The target was a bacterial DUF4406 domain-containing protein.

Target sequence: MKIYIAGKITKCLNFKAKFGAAEEKLCAEGHIVMNPAVLPGRFDFDDYMHICYAMIDVCDAVYFLDNWQDSRGAKLEMEYSIASGKMVLFEAMQAENLGNMMI

Starting nanobody, numbered sequentially along the chain: QVQLQESGGGLVQAGGSLRLSCAASGSLISNDILGWYRQAPGKQRELVAAILPDGRTDYANSVKGRFTISRDNAANTVYLQMNSLKPEDTAVYYCNVLRKLSPNIIKTYWGQGTQVTVSS

Folding the sequences together gives this model.
């Protein structure tokens, strides 16, 4: 599948390592990975959201890192992924809790 | 592995009521998160109402007190009762299933939509 990685970047000192480890795992499983952590810094929040929604659009699934609920951007990407009909993948075992997260 | 078919849309005068149905086939939806979304021309698809397997519900602020989501697991069907309809409620309404395939995987299923038009 083509998979976009979603997780906390802002105020996360090790975000490149977290996204890189997820990318390595997903590539080893035979997926094509879209990793937004490679984007250059110092653009506006809305610029990143515009770019990242386009990245999600071309993917089949979105892979949510275990820290995604601490990120405004990743929470918006969860809403966008559901509305866009993308498969939702979790690094952590969080599928059972999705309803609680939505309400 | 589930197919969703909405029905019950149509033209109604402001202040009127409609009841939407979404019949599921291919598998049971009793353990799934069910939802109604709507999309007006030129706008993003938005959540209207959701119902959890345990019966808890959530609604968009714009429809609270007017719309009611319900499920009938025996009929494999989800409903949206829409009362006190406004022209602003005009949209294509879609039903949605969020299904846990594993502890780490959610798959989303969509219906084809039903048009609701509220005239003033």
């Amino acid at each position: 599948m083509k998979i976009y990685i979603a997780g906390k970047i802002t105020k996360c000192l090790n975000f490149k390592a977290k996204f890189g480890a997820a990318e390595e795992k997903l590539c080893a499983e035979g997926h094509i990975v879209m990793n937004p952590a490679v984007l250059p810094g110092r653009f506006d929040f809305d610029d990143y959201m515009h770019i990242c929604y386009a990245m999600i659009d071309v993917c089949d699934a979105v892979y949510f890192l275990d820290n995604w609920q601490d990120s405004r951007g990743a929470k918006l990407e969860m809403e966008y992924s559901i509305a866009s009909g993308k498969m939702v993948l979790f690094e952590a075992m969080q599928a059972e809790n999705l309803g609680n997260m939505m309400i | 592995q589930v197919q969703l078919q909405e029905s019950g849309g149509g033209l109604v005068q402001a202040g009127g009521s409609l009841r939407l149905s979404c019949a599921a086939s291919g598998s049971l939806i009793s353990n799934d998160i069910l939802g109604w979304y709507r999309q007006a021309p030129g706008k993003q698809r938005e959540l209207v109402a959701a119902i959890l397997p345990d019966g808890r519900t959530d609604y968009a602020n714009s429809v609270k007190g007017r719309f009611t989501i319900s499920r009938d697991n025996a009929a494999n069907t989800v409903y949206l009762q829409m009362n006190s309809l406004k022209p602003e409620d005009t949209a294509v309404y879609y039903c949605n299933v969020l299904r846990k395939l594993s502890p780490n995987i959610i798959k989303t299923y969509w219906g084809q939509g039903t048009q609701v038009t509220v005239s003033s």

All structures and binding outcomes described here came from computational prediction, and none was measured.

## Step 1: L52I and I105V

The binder's Leu52, in CDR2, lay against target Gly99 and Ile103, while its Ile105, in CDR3, rested on target Met87 and Leu89. With both replaced, the design ranked higher than the starting nanobody and became the baseline. Ile52 and Val105 kept the same partners, and binder Ile33 gained contact with target Gly99. These conservative changes may have refined the hydrophobic fit, although neither could be credited individually.

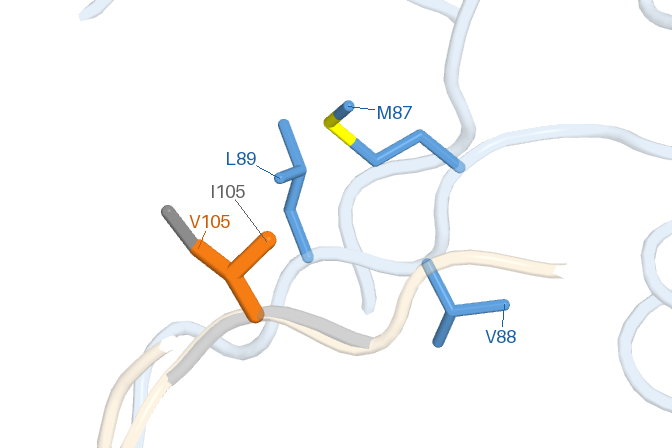
The I105V replacement beside target Met87, Val88 and Leu89, with the old side chain in gray, the new one in orange and target residues in blue. Throughout, dashed lines are the polar contacts of just the one model drawn; the discussion ignores those that don't recur across predictions.

## Step 2: R56K

Arg56 in the binder's CDR2 formed a hydrogen bond with target Asn100. Substituting lysine weakened the modelled interaction, and the baseline was retained. Lys56 only grazed target Asn100 and Ile103, and the hydrogen bond was gone. Since the charge was preserved, arginine's longer reach and broad guanidinium group probably mattered more than positive charge alone.

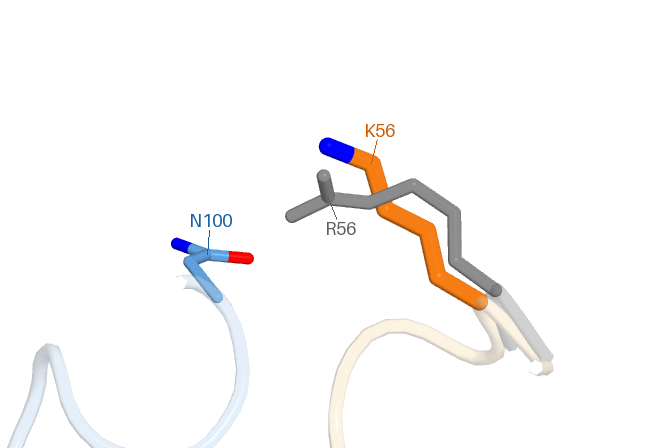
The R56K replacement with target Asn100.

## Step 3: D58G

The binder's Asp58, also in CDR2, sat against target Ile103. Predicted affinity increased with glycine, and D58G was carried forward. Gly58 itself made little contact with that isoleucine, but binder Arg56 now leaned on it and binder Trp110 gained contact with target Ile82. Removing a carboxylate from beside a hydrophobic side chain may have spared the cost of shielding a charge from water and let neighbouring residues settle.

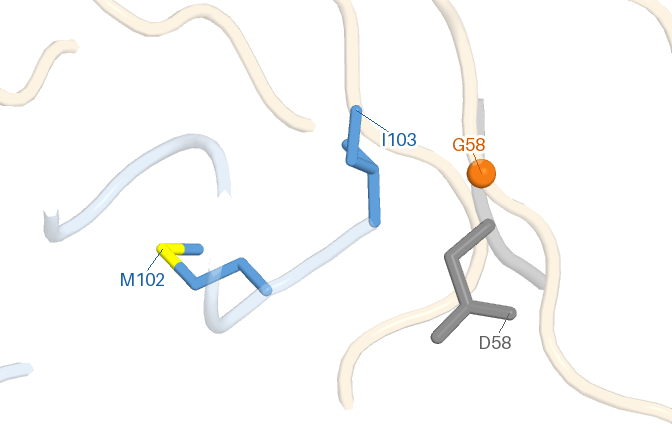
The D58G replacement next to target Met102 and Ile103.

## Step 4: T57K

Thr57 in the binder's CDR2 had only marginal contact with target Ile103. The lysine variant ranked about level with the baseline and was not adopted. Lys57 was just as peripheral, suggesting that this side chain faced mostly solvent, where extra length and charge made little difference.

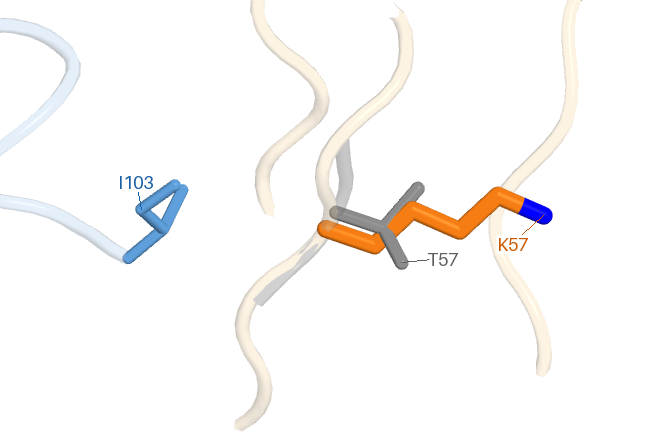
The T57K replacement near target Ile103.

## Step 5: N96D and V105I

In the binder's CDR3, Asn96 brushed target Ile82, and Val105 rested on target Met87 and Leu89. The paired replacement made the modelled interaction much weaker and was discarded. The nanobody adopted a different pose, with Asp96 lacking any consistent target contact and Ile105 meeting target Leu26, Tyr63 and Leu89. Because the starting design had accommodated Ile105, the new charge at the base of CDR3 was the likelier cause, but it was not tested alone.

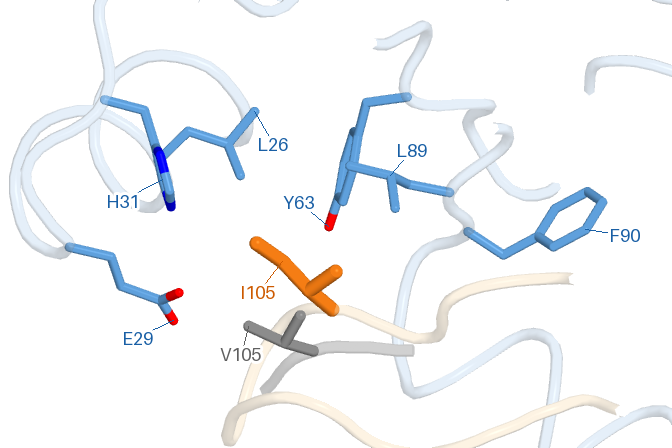
The V105I replacement among target residues including Leu26, Tyr63 and Leu89.

## Step 6: A50K

Ala50 in the binder's CDR2 lay just within reach of target Ile103. With lysine there, the design ranked lower, leaving the baseline unchanged. Lys50 reached target Met102 and Ile103, and binder Ile106 gained packing with target Val88. However, binder Ile33 lost contact with target Met102, and binder Arg56 with target Ile103. The long, charged side chain apparently displaced residues better suited to this hydrophobic patch.

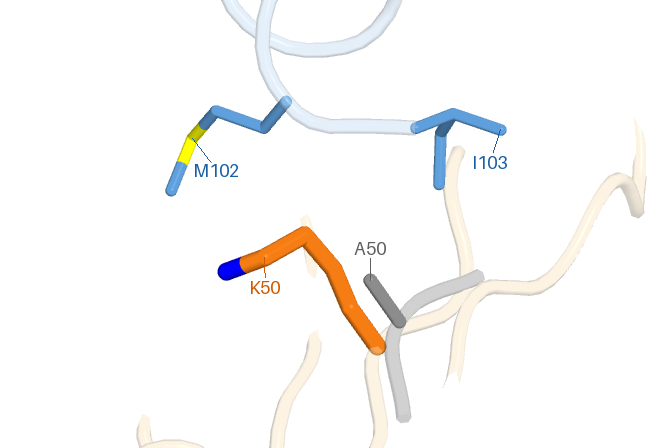
The A50K replacement alongside target Met102 and Ile103.

## Step 7: R56Y

In the baseline, binder Arg56 both hydrogen-bonded to target Asn100 and lay against target Ile103. Tyrosine caused a large decrease in predicted affinity and was rejected. The variant could not be placed reliably on the target. A rigid aromatic ring probably could not reproduce arginine's combination of a flexible stem and a hydrogen-bonding tip.

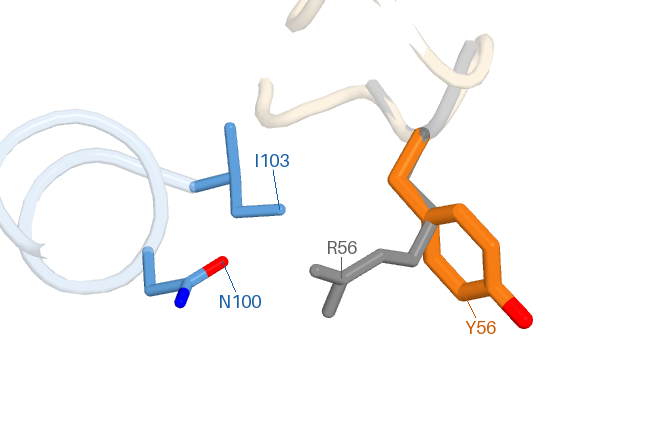
The R56Y replacement with target Asn100 and Ile103.

## Step 8: N96I

Binder Asn96, which lightly touched target Ile82, was changed to isoleucine. The modelled interaction became weaker, so asparagine stayed. Ile96 came no more firmly into contact with target Ile82. Binder Arg45 gained a hydrogen bond to the backbone of target Ala83 and binder Lys107 met target Met87, while binder Ile33 and Trp110 lost packing with target Met102 and Ile82, respectively. These scattered effects suggested that Asn96 helped set the arrangement of the binding surface.

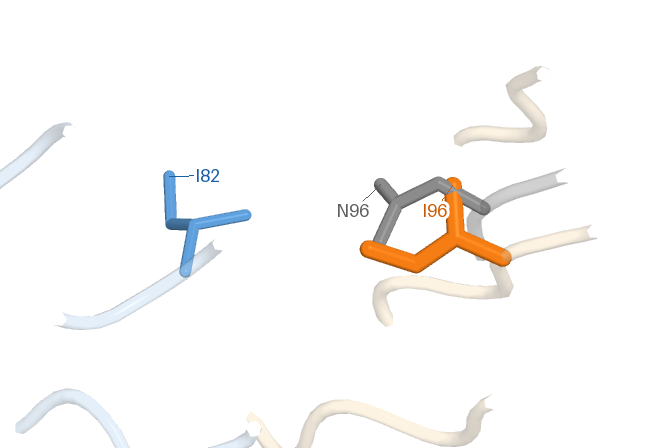
The N96I replacement near target Ile82.

## Step 9: N104E and V105Y

Asn104 in the binder's CDR3 made a backbone-to-backbone hydrogen bond with target Phe90, further hydrogen bonds to the backbone of target Phe90 and Ala92, and contact with target Met93. Its neighbour Val105 covered target Met87 and Leu89. Replacing both gave a design that ranked far lower and was dropped. No dependable pose emerged. Added charge at 104 or added bulk at 105 could have disturbed the loop's pairing with the target strand, and this step did not separate the two.

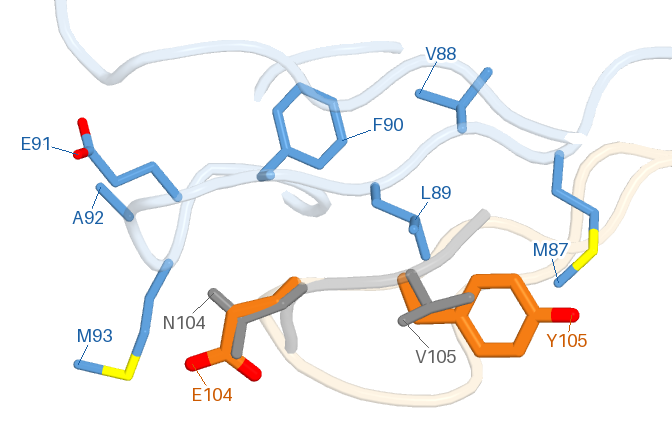
The N104E and V105Y replacements along the target segment from Met87 to Met93.

## Step 10: V105Y

Binder Val105, seated on target Met87 and Leu89, was next changed to tyrosine on its own. Predicted affinity decreased sharply, and valine was kept. Tyr105 still contacted both residues, binder Ile106 gained packing with target Val88, and binder Thr108 lost it with target Ile82. These modest shifts did not explain the size of the loss, though the ring may have been too bulky for the site. This replacement alone could have accounted for the previous result.

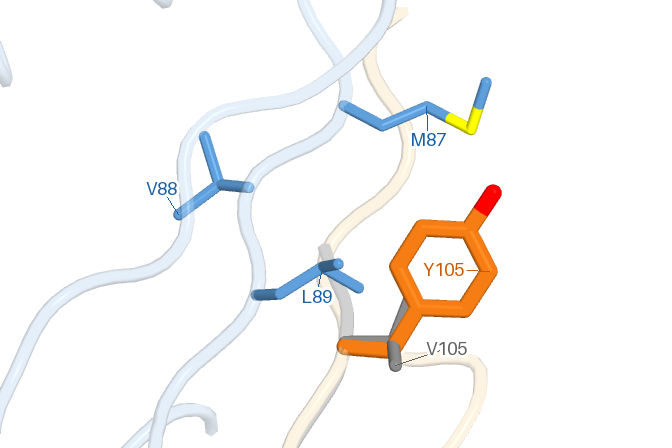
The V105Y replacement against target Met87, Val88 and Leu89.

## Step 11: G58R

Binder Gly58 made only slight contact with target Ile103. The arginine variant ranked below the baseline and was set aside. Arg58 lay against that isoleucine and hydrogen-bonded to the backbone of target Met102. In exchange, binder Arg56 lost contact with target Ile103, while binder Thr108 lost its packing with target Ile82 and binder Trp110 its hydrogen bond to that residue's backbone. As with aspartate, a charged side chain here seemed to interfere with contacts elsewhere.

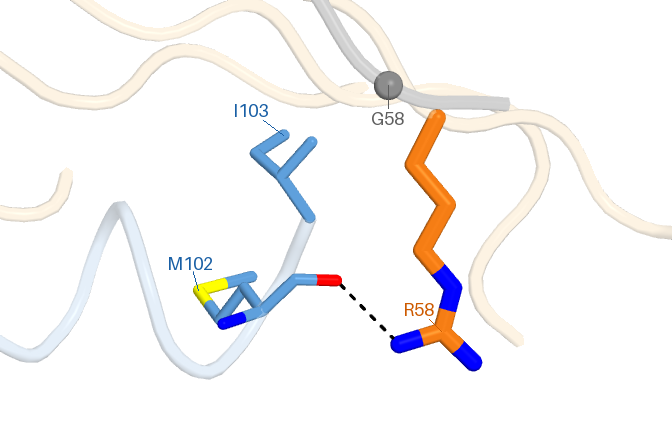
The G58R replacement beside target Met102 and Ile103.

## Step 12: N104L

Leucine was substituted for binder Asn104, which hydrogen-bonded to the backbone of target Phe90 and Ala92 and touched target Met93. The modelled interaction was far weaker, and the baseline stood. Leu104 had none of those contacts and instead met target Lys25, while binder Thr108 lost contact with target Ile82. Leucine apparently neither reproduced the amide's hydrogen bonds nor packed well enough at that site to compensate.

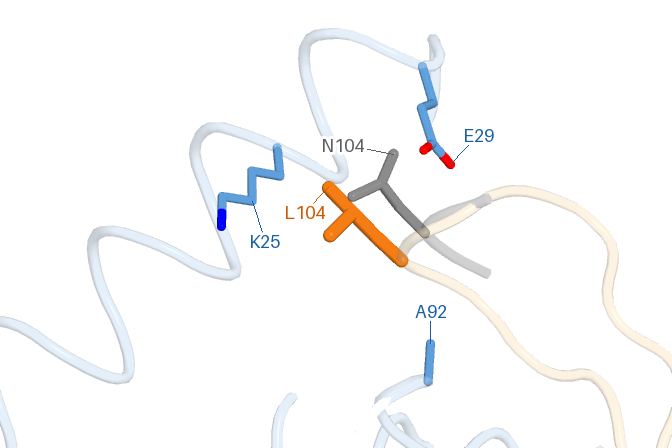
The N104L replacement with target Lys25, Glu29 and Ala92.

## Step 13: R56I

Binder Arg56, with its hydrogen bond to target Asn100 and its contact with target Ile103, was changed to isoleucine. This variant ranked far lower and was not kept. Its position on the target was uncertain. Isoleucine is shorter and has no side-chain hydrogen-bond donor, and together with the lysine and tyrosine results this pointed to a specific need for arginine's reach and bonding geometry.

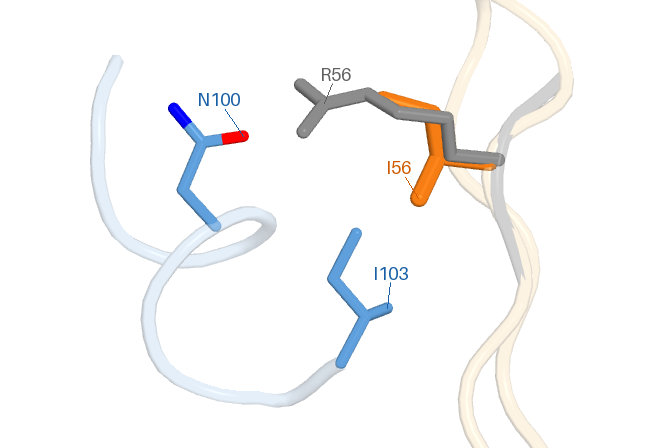
The R56I replacement near target Asn100 and Ile103.

## Step 14: L98F

Leu98 in the binder's CDR3 contacted both Ile82 and Met102 of the target. A large decrease in predicted affinity followed its replacement with phenylalanine, so leucine remained. The prediction yielded no trustworthy arrangement of the complex. Both side chains are hydrophobic, which suggested that the larger, flat ring was the wrong shape for the space between the target helices.

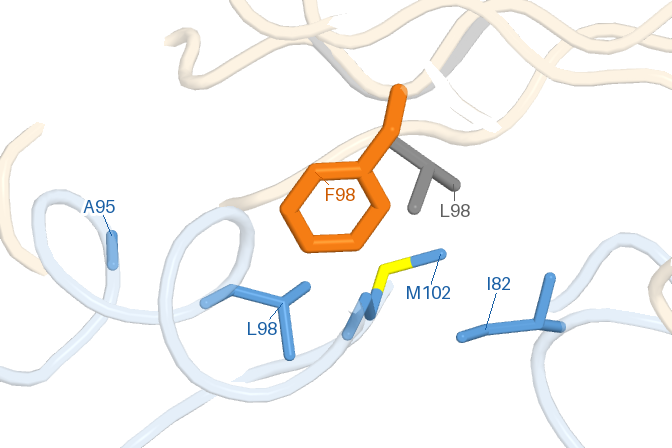
The L98F replacement in the binder, surrounded by target Ile82, Ala95, Leu98 and Met102.

## Step 15: S102D

Ser102 in the binder's CDR3 only skimmed target Ala95. With aspartate, the modelled interaction weakened greatly, and the replacement was rejected. The pose shifted, Asp102 had no persistent target partner, and binder Lys100 lost its packing against target Glu96. The new negative charge may have been repelled by that glutamate or may have altered the turn at the loop tip.

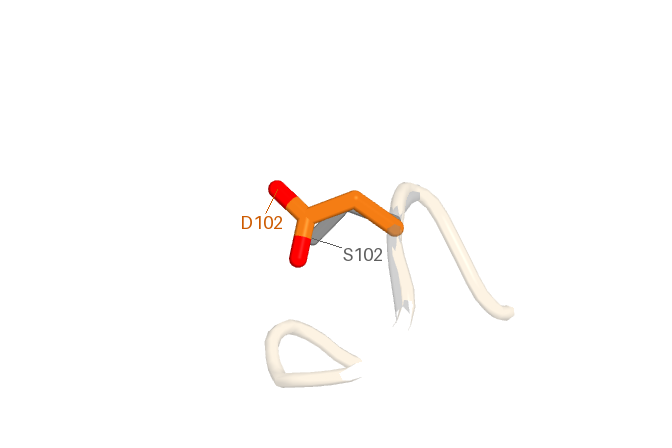
The S102D replacement, with no target residue near enough to be drawn.

## Step 16: N104G and T108W

Binder Asn104 engaged target Phe90, Ala92 and Met93. Further along CDR3, Thr108 touched target Ile82 and Gly85 and hydrogen-bonded to the backbone of target Lys86. The double variant ranked far below the baseline and was abandoned. It had no well-defined binding pose. Glycine could have loosened the loop, while tryptophan removed a hydroxyl and added considerable bulk, but their contributions could not be distinguished.

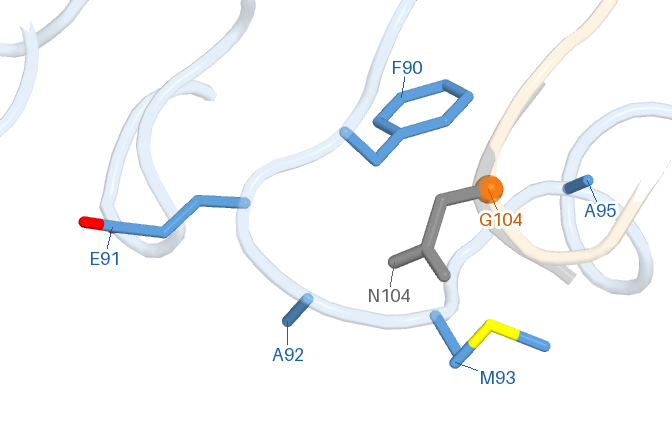
The N104G replacement beside target Phe90, Glu91, Ala92, Met93 and Ala95.

## Step 17: I52V and T108M

Binder Ile52 lay against target Gly99 and Ile103, and binder Thr108 sat by target Ile82, Gly85 and Lys86. Predicted affinity fell steeply when both were replaced, and neither change was retained. The complex could not be modelled with confidence. Valine may have underfilled the CDR2 contact, or methionine may have failed to mimic threonine's compact, polar fit. Thr108 had been replaced in this step and the previous one, but never alone.

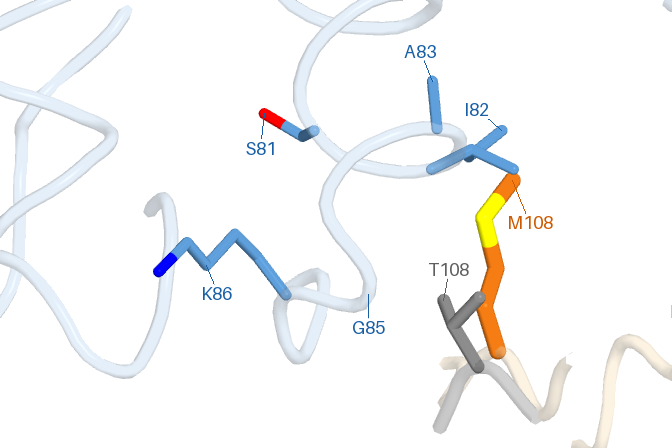
The T108M replacement near target Ile82, Gly85 and Lys86.

## Step 18: P103G and I106S

In the binder's CDR3, Pro103 touched target Met93 and made backbone hydrogen bonds with target Gln94 and Ala95. Binder Ile106 paired its backbone with target Val88 and contacted target Ala95 and Leu98. The two replacements left the modelled interaction much weaker and were not carried forward. No reliable pose was obtained. Loss of proline's rigidity, loss of isoleucine's hydrophobic surface, or both could have been responsible.

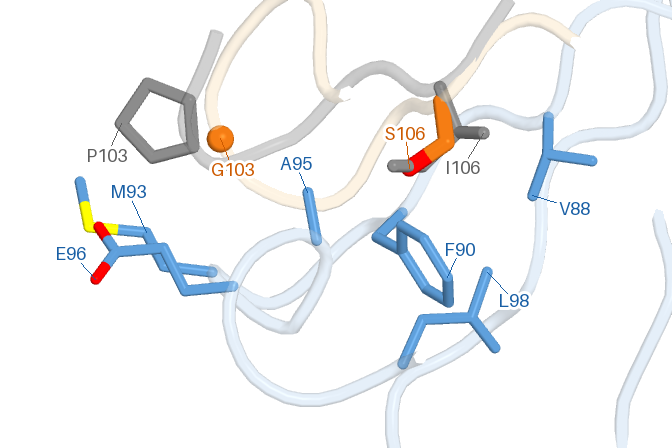
The P103G and I106S replacements with target residues including Val88, Met93, Ala95 and Leu98.

## Step 19: N104Y

Binder Asn104, hydrogen-bonded to the backbone of target Phe90 and Ala92 and in contact with target Met93, was changed to tyrosine. Predicted affinity increased, and this variant became the baseline. Tyr104 preserved the backbone pairing with target Phe90 and lay across target Glu91, Ala92 and Met93, although asparagine's other hydrogen bonds were lost. The broad ring probably compensated by covering this loop in a way that leucine could not.

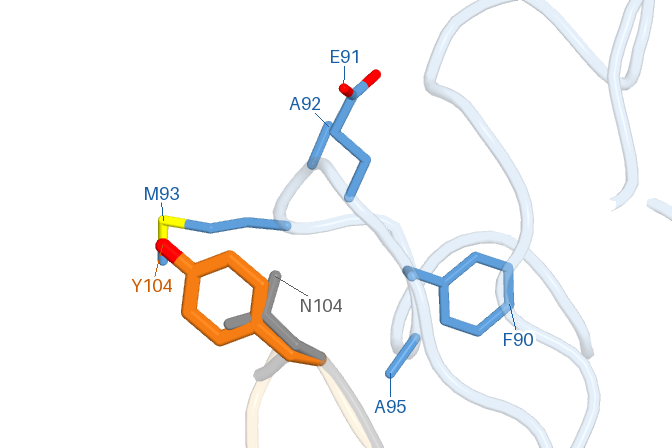
The N104Y replacement beside target Phe90, Glu91, Ala92, Met93 and Ala95.

## Final design and target preferences

The best design combined L52I, D58G, N104Y and I105V. It ranked far higher than the starting nanobody, and its interface was predicted with confidence.

Final sequence: QVQLQESGGGLVQAGGSLRLSCAASGSLISNDILGWYRQAPGKQRELVAAIIPDGRTGYANSVKGRFTISRDNAANTVYLQMNSLKPEDTAVYYCNVLRKLSPYVIKTYWGQGTQVTVSS

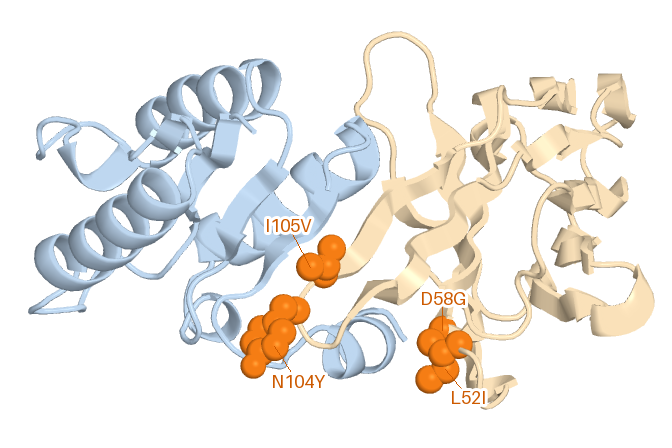
The final complex, with the target in pale blue, the binder in pale orange and side chains that differ from the start as orange spheres.

The predictions favored a CDR3 running alongside the target strand, with binder Tyr104 and Ile106 pairing through their backbones with target Phe90 and Val88. The preferred side chains were an aromatic ring at binder position 104, a compact aliphatic residue at 105 over target Met87 and Leu89, and leucine at 98 between target Ile82 and Met102. Binder Pro103, Ile106 and Thr108 also carried the interface, although they were changed only in pairs. Binder Lys100, in a salt bridge with target Glu96, and Trp110, against target Ile82 and Ala83, were never varied.

Around the target's C-terminal helix, the models favored hydrophobic contact from binder Ile33, Leu47 and Ile52, with arginine at 56 to reach target Asn100. Small, uncharged residues suited binder positions 50 and 58, asparagine was preferred at 96, and 57 tolerated lysine.

The changes disfavored in the binder were aromatic bulk at 98 or 105, leucine at 104, negative charge at 102 and probably 96, long charged side chains at 50 or 58, and every tested substitute for Arg56. New contacts were not enough to strengthen the modelled interaction when established ones were lost elsewhere.